# Recognizing a mixed polar and hydrophobic strand on AlkB

A strand on a protein surface poses a double problem. Its backbone needs precisely aligned hydrogen-bond partners, while its side chains may call for nonpolar cover in one place and a complementary charge in the next. Here the target is the alpha-ketoglutarate-dependent dioxygenase AlkB from Actinomycetes, and its partner is an 83-residue minibinder. All structures and outcomes described here come from computation, and none has been measured in an experiment.

Target sequence: MSIALEPVQGINYYPDVVDADLCQRVKTGLMNESAHSGADILIDGVRHRAPRLVSSFSDAVLKLEGMEDSHVWTPELADLRDQVASAFSLSFNYALANLYRDGADYTGWHSDKAGLHLDDSKIAIVSFGAPRRLSVRSYEAPTDAQTFTMEEGSVVVMDLGVQATHEHSVLREESPTGPRMSITLRKIRILDEYVPEVGM

Starting binder: GPWKGLDVKSVKIDGDELLVVLFRNDDEDPRRRITRVIYFPLEPFEGYDLDKFEWEKDDDGTTLDFKFVNDDGKTRTLTIILP

In silico complex, binder last:
Amino acid sequence: MSIALEPVQGINYYPDVVDADLCQRVKTGLMNESAHSGADILIDGVRHRAPRLVSSFSDAVLKLEGMEDSHVWTPELADLRDQVASAFSLSFNYALANLYRDGADYTGWHSDKAGLHLDDSKIAIVSFGAPRRLSVRSYEAPTDAQTFTMEEGSVVVMDLGVQATHEHSVLREESPTGPRMSITLRKIRILDEYVPEVGM
Amino acid sequence: GPWKGLDVKSVKIDGDELLVVLFRNDDEDPRRRITRVIYFPLEPFEGYDLDKFEWEKDDDGTTLDFKFVNDDGKTRTLTIILP
């Protein structure tokens, strides 16, 4: 495994985990706007485009339990899931693809909801395309954020425990960027009324 | 779109989070019930309470309209447009 960066305890960055051939295979089907969807919002009558576009993928069992619009794993995503699972000794049943069309797309500050995840699971964020910055801050010291760049083929591994004390964000980029996609891998509980909607 | 044909089942505010549950039963196969959840962090509306919620569904999509009010009576709005 490549040298890890640990910006905060419970968040680890691993460059060069996914090789170029697999990165290209995953991008071929998913690095395009038509593969994903997003909701525009109006705040005080002012339109904001969706911060990013998303699509989701899950095991066939989850689709039978009321997740009909979540896609079944493609061969490329199944390969990605299995390689990341093997590399980190983890297991995943769900993926959220996030497409950042350009530097204006983003993910706002948030913490992932631990109650959606199976105990002792971790979140793995795999990056494709243009580099984008992930920023992490504690609730106690929100002005003291730690920021690092997620490059293609890298994996960020996040513990569930860190979600109770920190929030994170994928920052807007002021310079023009090409698109970035992430595949956020999770091991989730099935909830009749509740499905994870946010990834990085 | 993935929201077409769904009705609002519930709206819940839990601290600084808005959760909207939408659903539709599958007429031909009840095991294929469709449920979707919108999670929206309410940090842009800190200091405001939800005053009114309305929604409308048509052939082009679904619109969710929220009105928030603070202690001074100042109002703010959020609209979510689901294709």

At the start, binder T77, T79 and I81 make backbone hydrogen bonds with target D44, L42 and D40. Binder F40, L78 and I80 cover target I41, and salt bridges join binder R76, E17 and R32 to target D44, K113 and E68, respectively. Each trial edits the baseline, meaning the best binder so far, and is compared with it.

## Trial 1: R36->L/F40->R

The edits R36->L/F40->R are predicted to destabilize the complex. In the baseline, binder R36 only grazes target D69, while F40 packs against target I41. Placing a charge beside that isoleucine is a plausible cost, but the variant has no reliable pose to support this reading. The baseline stays.

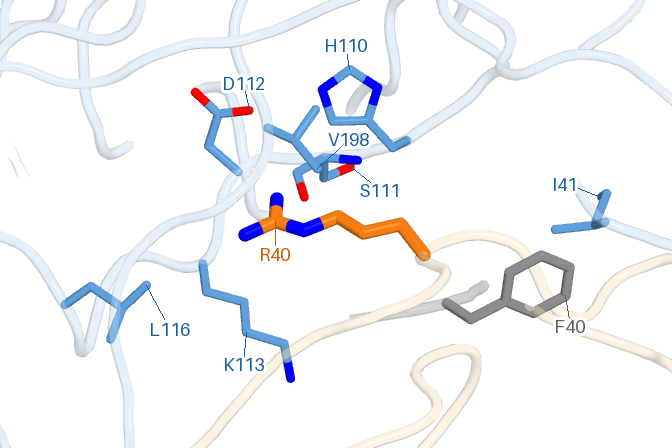
F40->R, laid onto the earlier pose near target I41, K113 and V198, with the old side chain gray, the new one orange and target residues blue. Only one of the repeated predictions is pictured each time, with dashes for its possible hydrogen bonds; only those that persist from model to model count as bonds in the text.

## Trial 2: P2->V/R76->Q

With P2->V/R76->Q, the prediction is a less stable complex, and both edits are dropped. Binder P2 rests on target S37, and R76 forms the salt bridge to target D44. Neutral glutamine cannot supply that charge pairing, which may matter, although the variant's placement is uncertain.

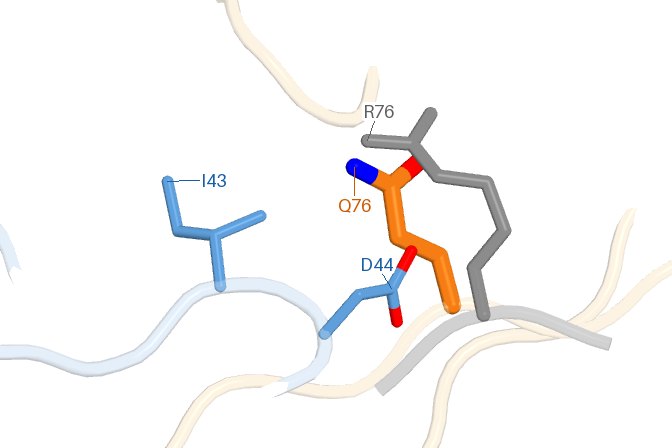
R76->Q beside target I43 and D44.

## Trial 3: Y39->M/T79->Y

A large destabilization is predicted for Y39->M/T79->Y, so the baseline holds. Binder Y39 lies against target K113, E197 and V198, and T79 both pairs with and packs against target L42. Methionine gives up a flat ring, and tyrosine may crowd the paired strands, but no trustworthy pose emerges to test either idea.

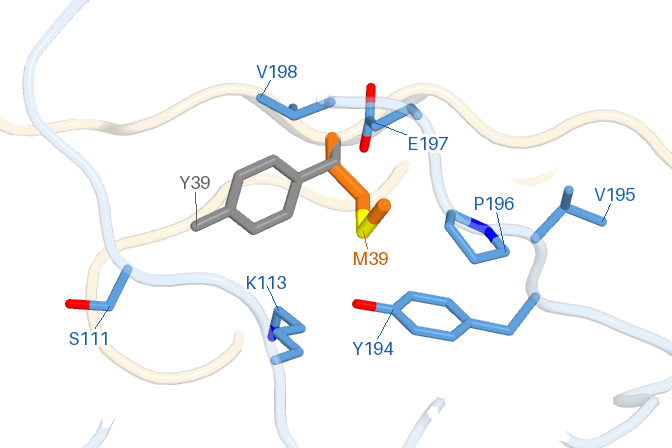
Y39->M, laid onto the earlier pose near target K113, E197 and V198.

## Trial 4: F40->W/L78->D

The pair F40->W/L78->D is predicted to destabilize the complex and is set aside. Both original binder residues cover target I41. Aspartate is costly to strip of water against a hydrocarbon, and tryptophan needs extra room. These remain inferences, since the variant cannot be placed with confidence.

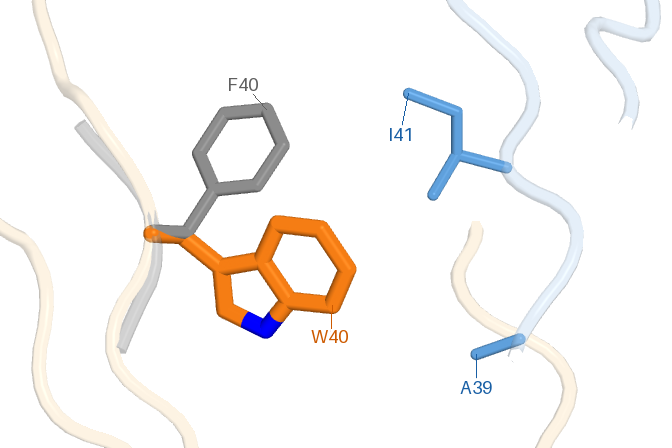
F40->W, laid onto the earlier pose beside target A39 and I41.

## Trial 5: Y39->F/L78->W

Predicted stability falls with Y39->F/L78->W, leaving the baseline unchanged. Binder position 39 loses its hydroxyl near target K113 and E197, and the leucine on target I41 becomes much bulkier. The pose is again uncertain, so the cause is unresolved, but hydrophobic character alone seems insufficient at these positions.

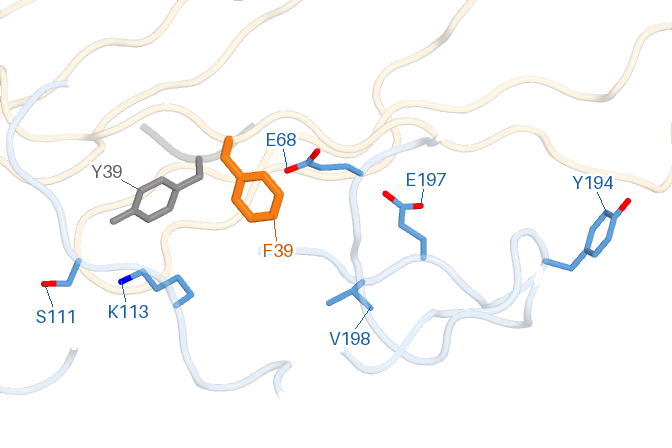
Y39->F near target K113, E197 and V198.

## Trial 6: G1->L/P83->Y

The edits G1->L/P83->Y are predicted to stabilize the complex greatly and become part of the baseline. Binder P83 only brushes target G38. Y83 makes a backbone hydrogen bond with it, packs on target G38, A39, D40 and L53, and hydrogen-bonds to D40. Unlike proline, tyrosine has a backbone NH, so it plausibly extends the strand pairing while its ring adds cover.

Binder L1 also reaches target A35, where glycine had no lasting contact, so neither edit can take sole credit. The pose shifts, bringing binder P2 onto target H71 and W3 onto D69, and breaking the salt bridge from binder E17 to target K113.

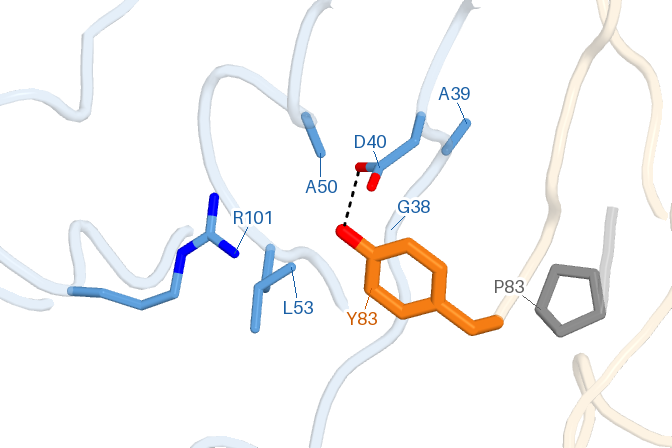
P83->Y among target G38, A39, D40 and L53.

## Trial 7: P30->K/R36->W

For P30->K/R36->W, the complex is predicted to be far less stable, and the pair is discarded. Binder R36 lightly touches target S37, G38 and A39, whereas neither new residue holds a contact. The binder moves, gaining salt bridges to target K113 and R52 but losing the packing of its own L1, P2 and W3. Those new ion pairs apparently do not compensate.

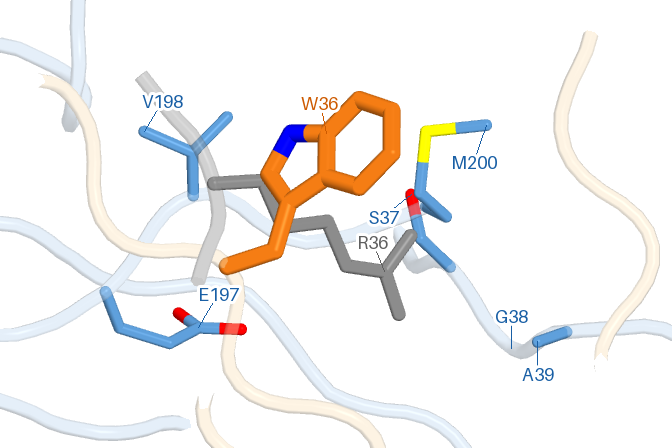
R36->W near target S37, G38 and A39.

## Trial 8: Y39->W/T77->S

Y39->W/T77->S is predicted to destabilize the complex, and the baseline stands. Binder S77 keeps threonine's backbone hydrogen bonds to target D44. W39 skims target K113, where Y39 has no persistent contact in this baseline. The shifted pose even adds a salt bridge from binder K9 to target E193, so the contacts do not explain the loss.

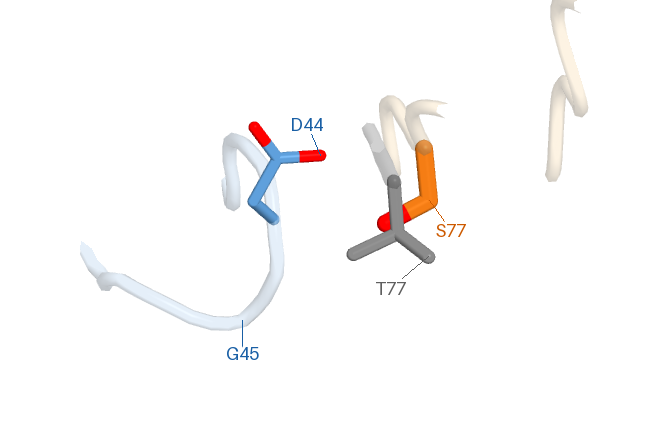
T77->S beside target D44 and G45.

## Trial 9: P2->F/P30->K

Stabilization is predicted for P2->F/P30->K, and both edits are carried forward. Binder P2 rests on target H71. In a shifted pose, F2 packs on target V54, S55, S56 and L96 and makes a backbone hydrogen bond to S37. Binder W3 gains a hydrogen bond to the backbone of target G38, while L1 leaves target A35. Position 30 stays off the interface, so the broader nonpolar surface at position 2 is the likelier contributor, though it is not tested alone.

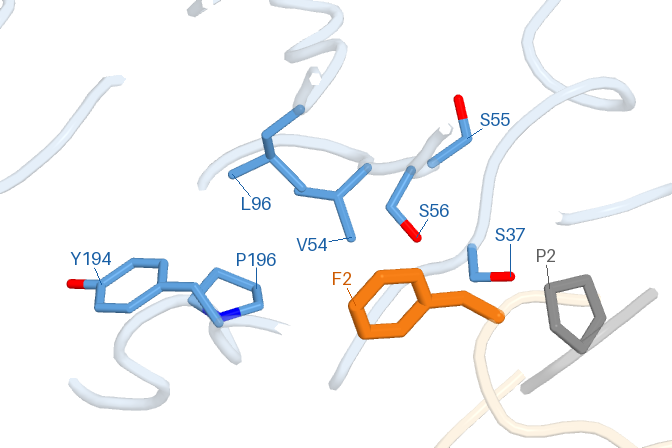
P2->F, with the old binder laid onto the new pose, near target S37, V54, S56 and L96.

## Trial 10: G5->D/V69->T

G5->D/V69->T is predicted to stabilize the complex and joins the baseline. Neither binder position makes steady contact with the target before or after. The pose nevertheless shifts: binder F2 trades target V54 and S55 for A35 and H36, and W3 takes over the backbone hydrogen bond to target S37. Replacing flexible glycine may reshape the N-terminal loop, but the contacts offer no direct explanation.

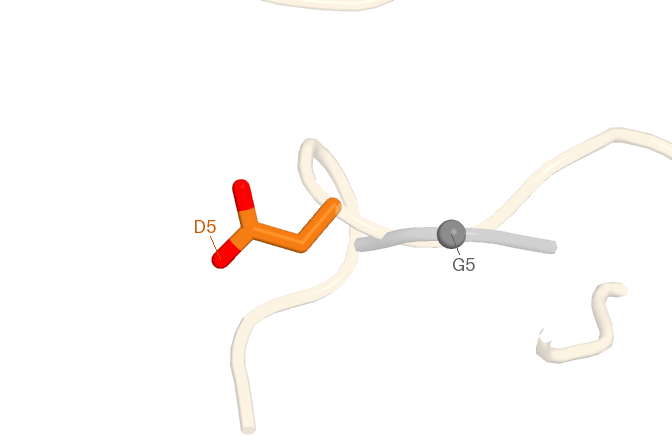
G5->D, with no target residue close enough to be drawn.

## Trial 11: R31->M/Y83->S

The complex is predicted to lose stability with R31->M/Y83->S, which is not kept. Binder position 31 has no steady contact in either form. S83 retains the backbone bond to target G38 but loses tyrosine's packing on G38, A39, D40 and L53 and its hydrogen bond to D40. This suggests that the side chain matters beyond strand pairing.

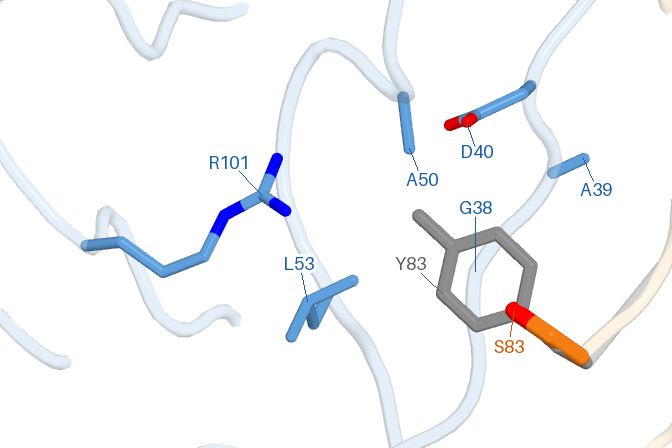
Y83->S among target G38, A39, D40 and L53.

## Trial 12: F2->L/E17->D

Predicted stability is essentially unchanged by F2->L/E17->D, so the baseline remains. Binder F2 covers target S34, A35 and H36, while L2 reaches only H36. The salt bridge from binder E17 to target K113, present again in this baseline, survives with aspartate. Both positions appear to tolerate a smaller residue of similar chemistry.

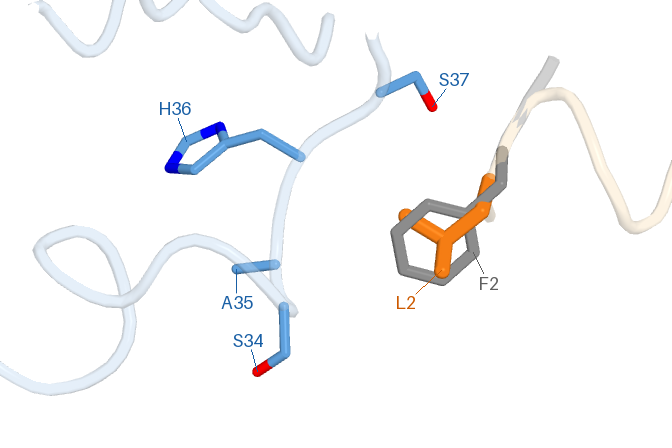
F2->L beside target S34, A35 and H36.

## Trial 13: R36->N/I38->V

R36->N/I38->V leaves predicted stability about level and is not adopted. Binder R36 hydrogen-bonds to target S56, which N36 only grazes. V38 packs against target M200, where I38 only brushed V198. The changes may offset each other, or both may be minor.

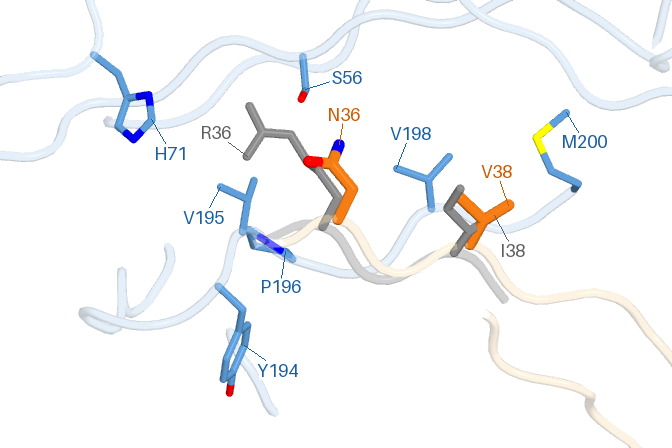
R36->N/I38->V near target S56, V198 and M200.

## Trial 14: E17->H/Y83->R

The edits E17->H/Y83->R are predicted to destabilize the complex strongly, and the baseline is retained. Binder H17 loses the salt bridge to target K113. R83 forms one with target D40 but gives up tyrosine's packing and the backbone bond to G38. As the pose shifts, binder W3, Y39 and F40 also lose contacts. An exposed ion pair seems a poor exchange, though the two edits cannot be separated.

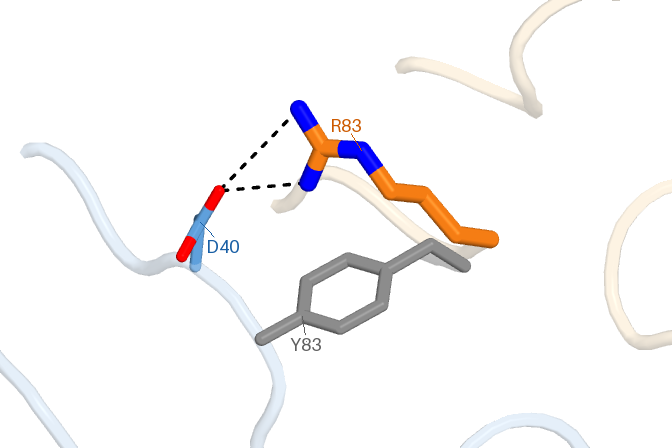
Y83->R beside target D40, with the old binder laid onto the new pose.

## Trial 15: I34->A/P41->R

No appreciable change in stability is predicted for I34->A/P41->R, and neither edit is kept. Binder I34 packs on target Y194, which alanine hardly reaches, and position 41 stays in marginal contact with target M200. Binder T79 also stops packing on target L42. The lost packing appears to be dispensable in this setting.

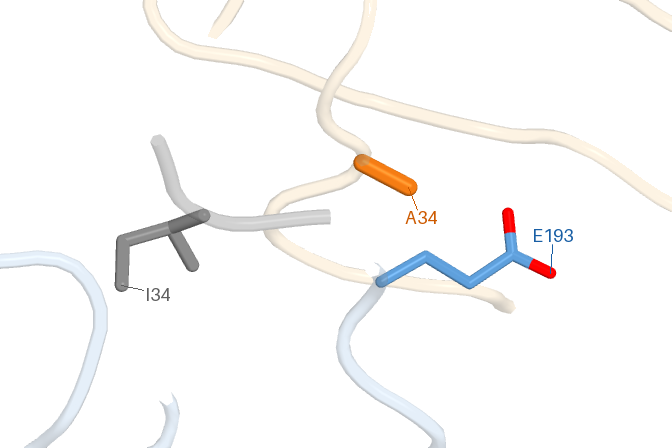
I34->A near target E193, with the old binder laid onto the new pose.

## Trial 16: R24->I/Y39->D

With R24->I/Y39->D, predicted stability drops sharply, so the baseline stays. Binder I24 packs on target D69, which arginine only skirted. Y39 lies along target K113, but D39 forms no salt bridge with that lysine and only grazes target I41. In the shifted pose, binder F40 leaves target A39, I41 and M200. Losing these aromatic contacts may outweigh the packing gained elsewhere.

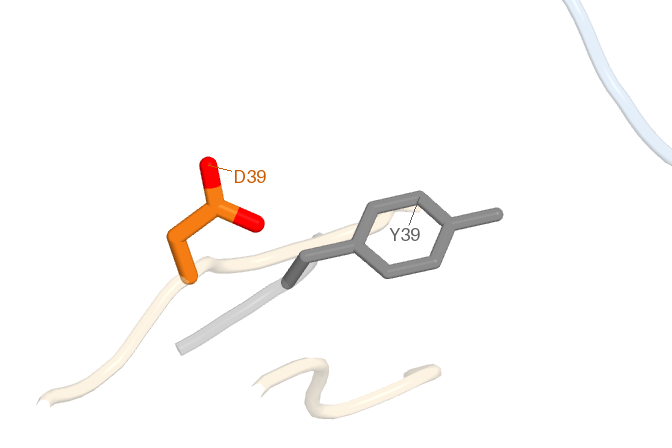
Y39->D, with the old binder laid onto the new pose and no target residue close enough to be drawn.

## Trial 17: R36->S/V37->I

R36->S/V37->I is predicted neither to stabilize nor to destabilize the complex noticeably, and the baseline stands. Binder S36 loses arginine's hydrogen bond to target S56. I37 turns valine's glancing contacts into packing on target V195 and E197, and both I37 and binder Y39 make backbone bonds with target V198. Additional contacts along this target loop bring no net predicted gain.

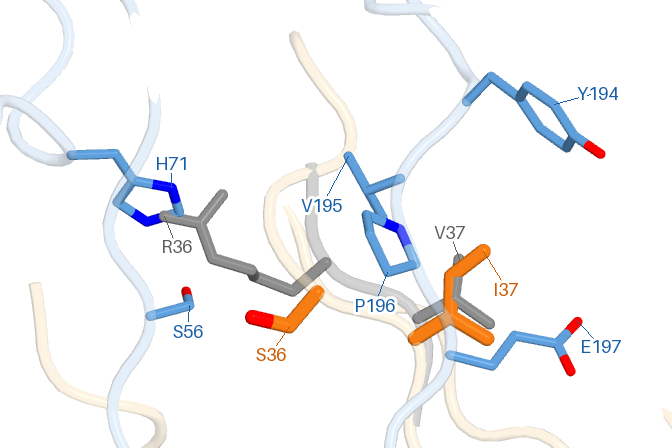
R36->S/V37->I near target S56, V195 and E197.

## What the target asks of a binder

The best design is the baseline from trial 10, carrying G1->L/P2->F/G5->D/P30->K/V69->T/P83->Y. It is predicted to form a far more stable complex than the starting binder, with a confidently modelled interface.

Final binder: LFWKDLDVKSVKIDGDELLVVLFRNDDEDKRRRITRVIYFPLEPFEGYDLDKFEWEKDDDGTTLDFKFTNDDGKTRTLTIILY

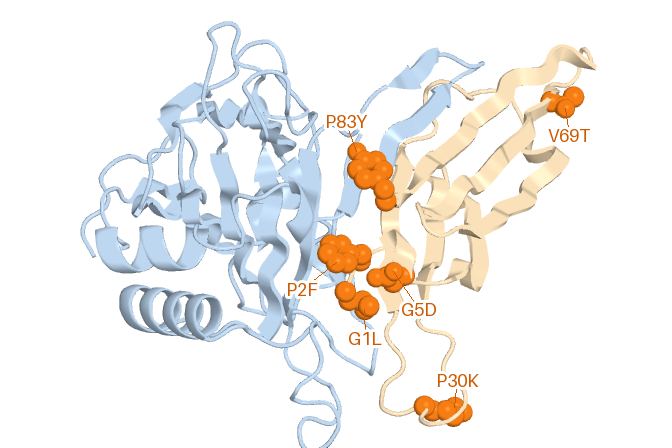
The whole final complex, with the target pale blue, the binder pale orange and side chains that differ from the start as orange spheres.

The predictions favor backbone pairing from binder positions 77, 79, 81 and 83 to target D44, L42, D40 and G38. At position 83 they favor tyrosine, whose ring covers the target near A39 and L53 and which also hydrogen-bonds to D40. Nearby, binder W3 packs on target S37, G38, V54 and V198, and position 2 accepts phenylalanine or leucine against target H36.

The favored design also keeps binder F40 on target I41, F45 on I43 and Y39 along K113. Its charges are complementary, with binder R76 facing target D44 and an acid at binder position 17 facing K113. Binder positions 34, 36, 37, 38 and 41 appear more tolerant, although the variant containing W36 fares much worse.

The predictions disfavor variants that put charge against target I41, add bulk at binder positions 78 or 79, or replace binder Y39 or Y83. Because every edit comes with a partner, these preferences are inferences about individual positions, and they are least certain where the variant has no reliable pose.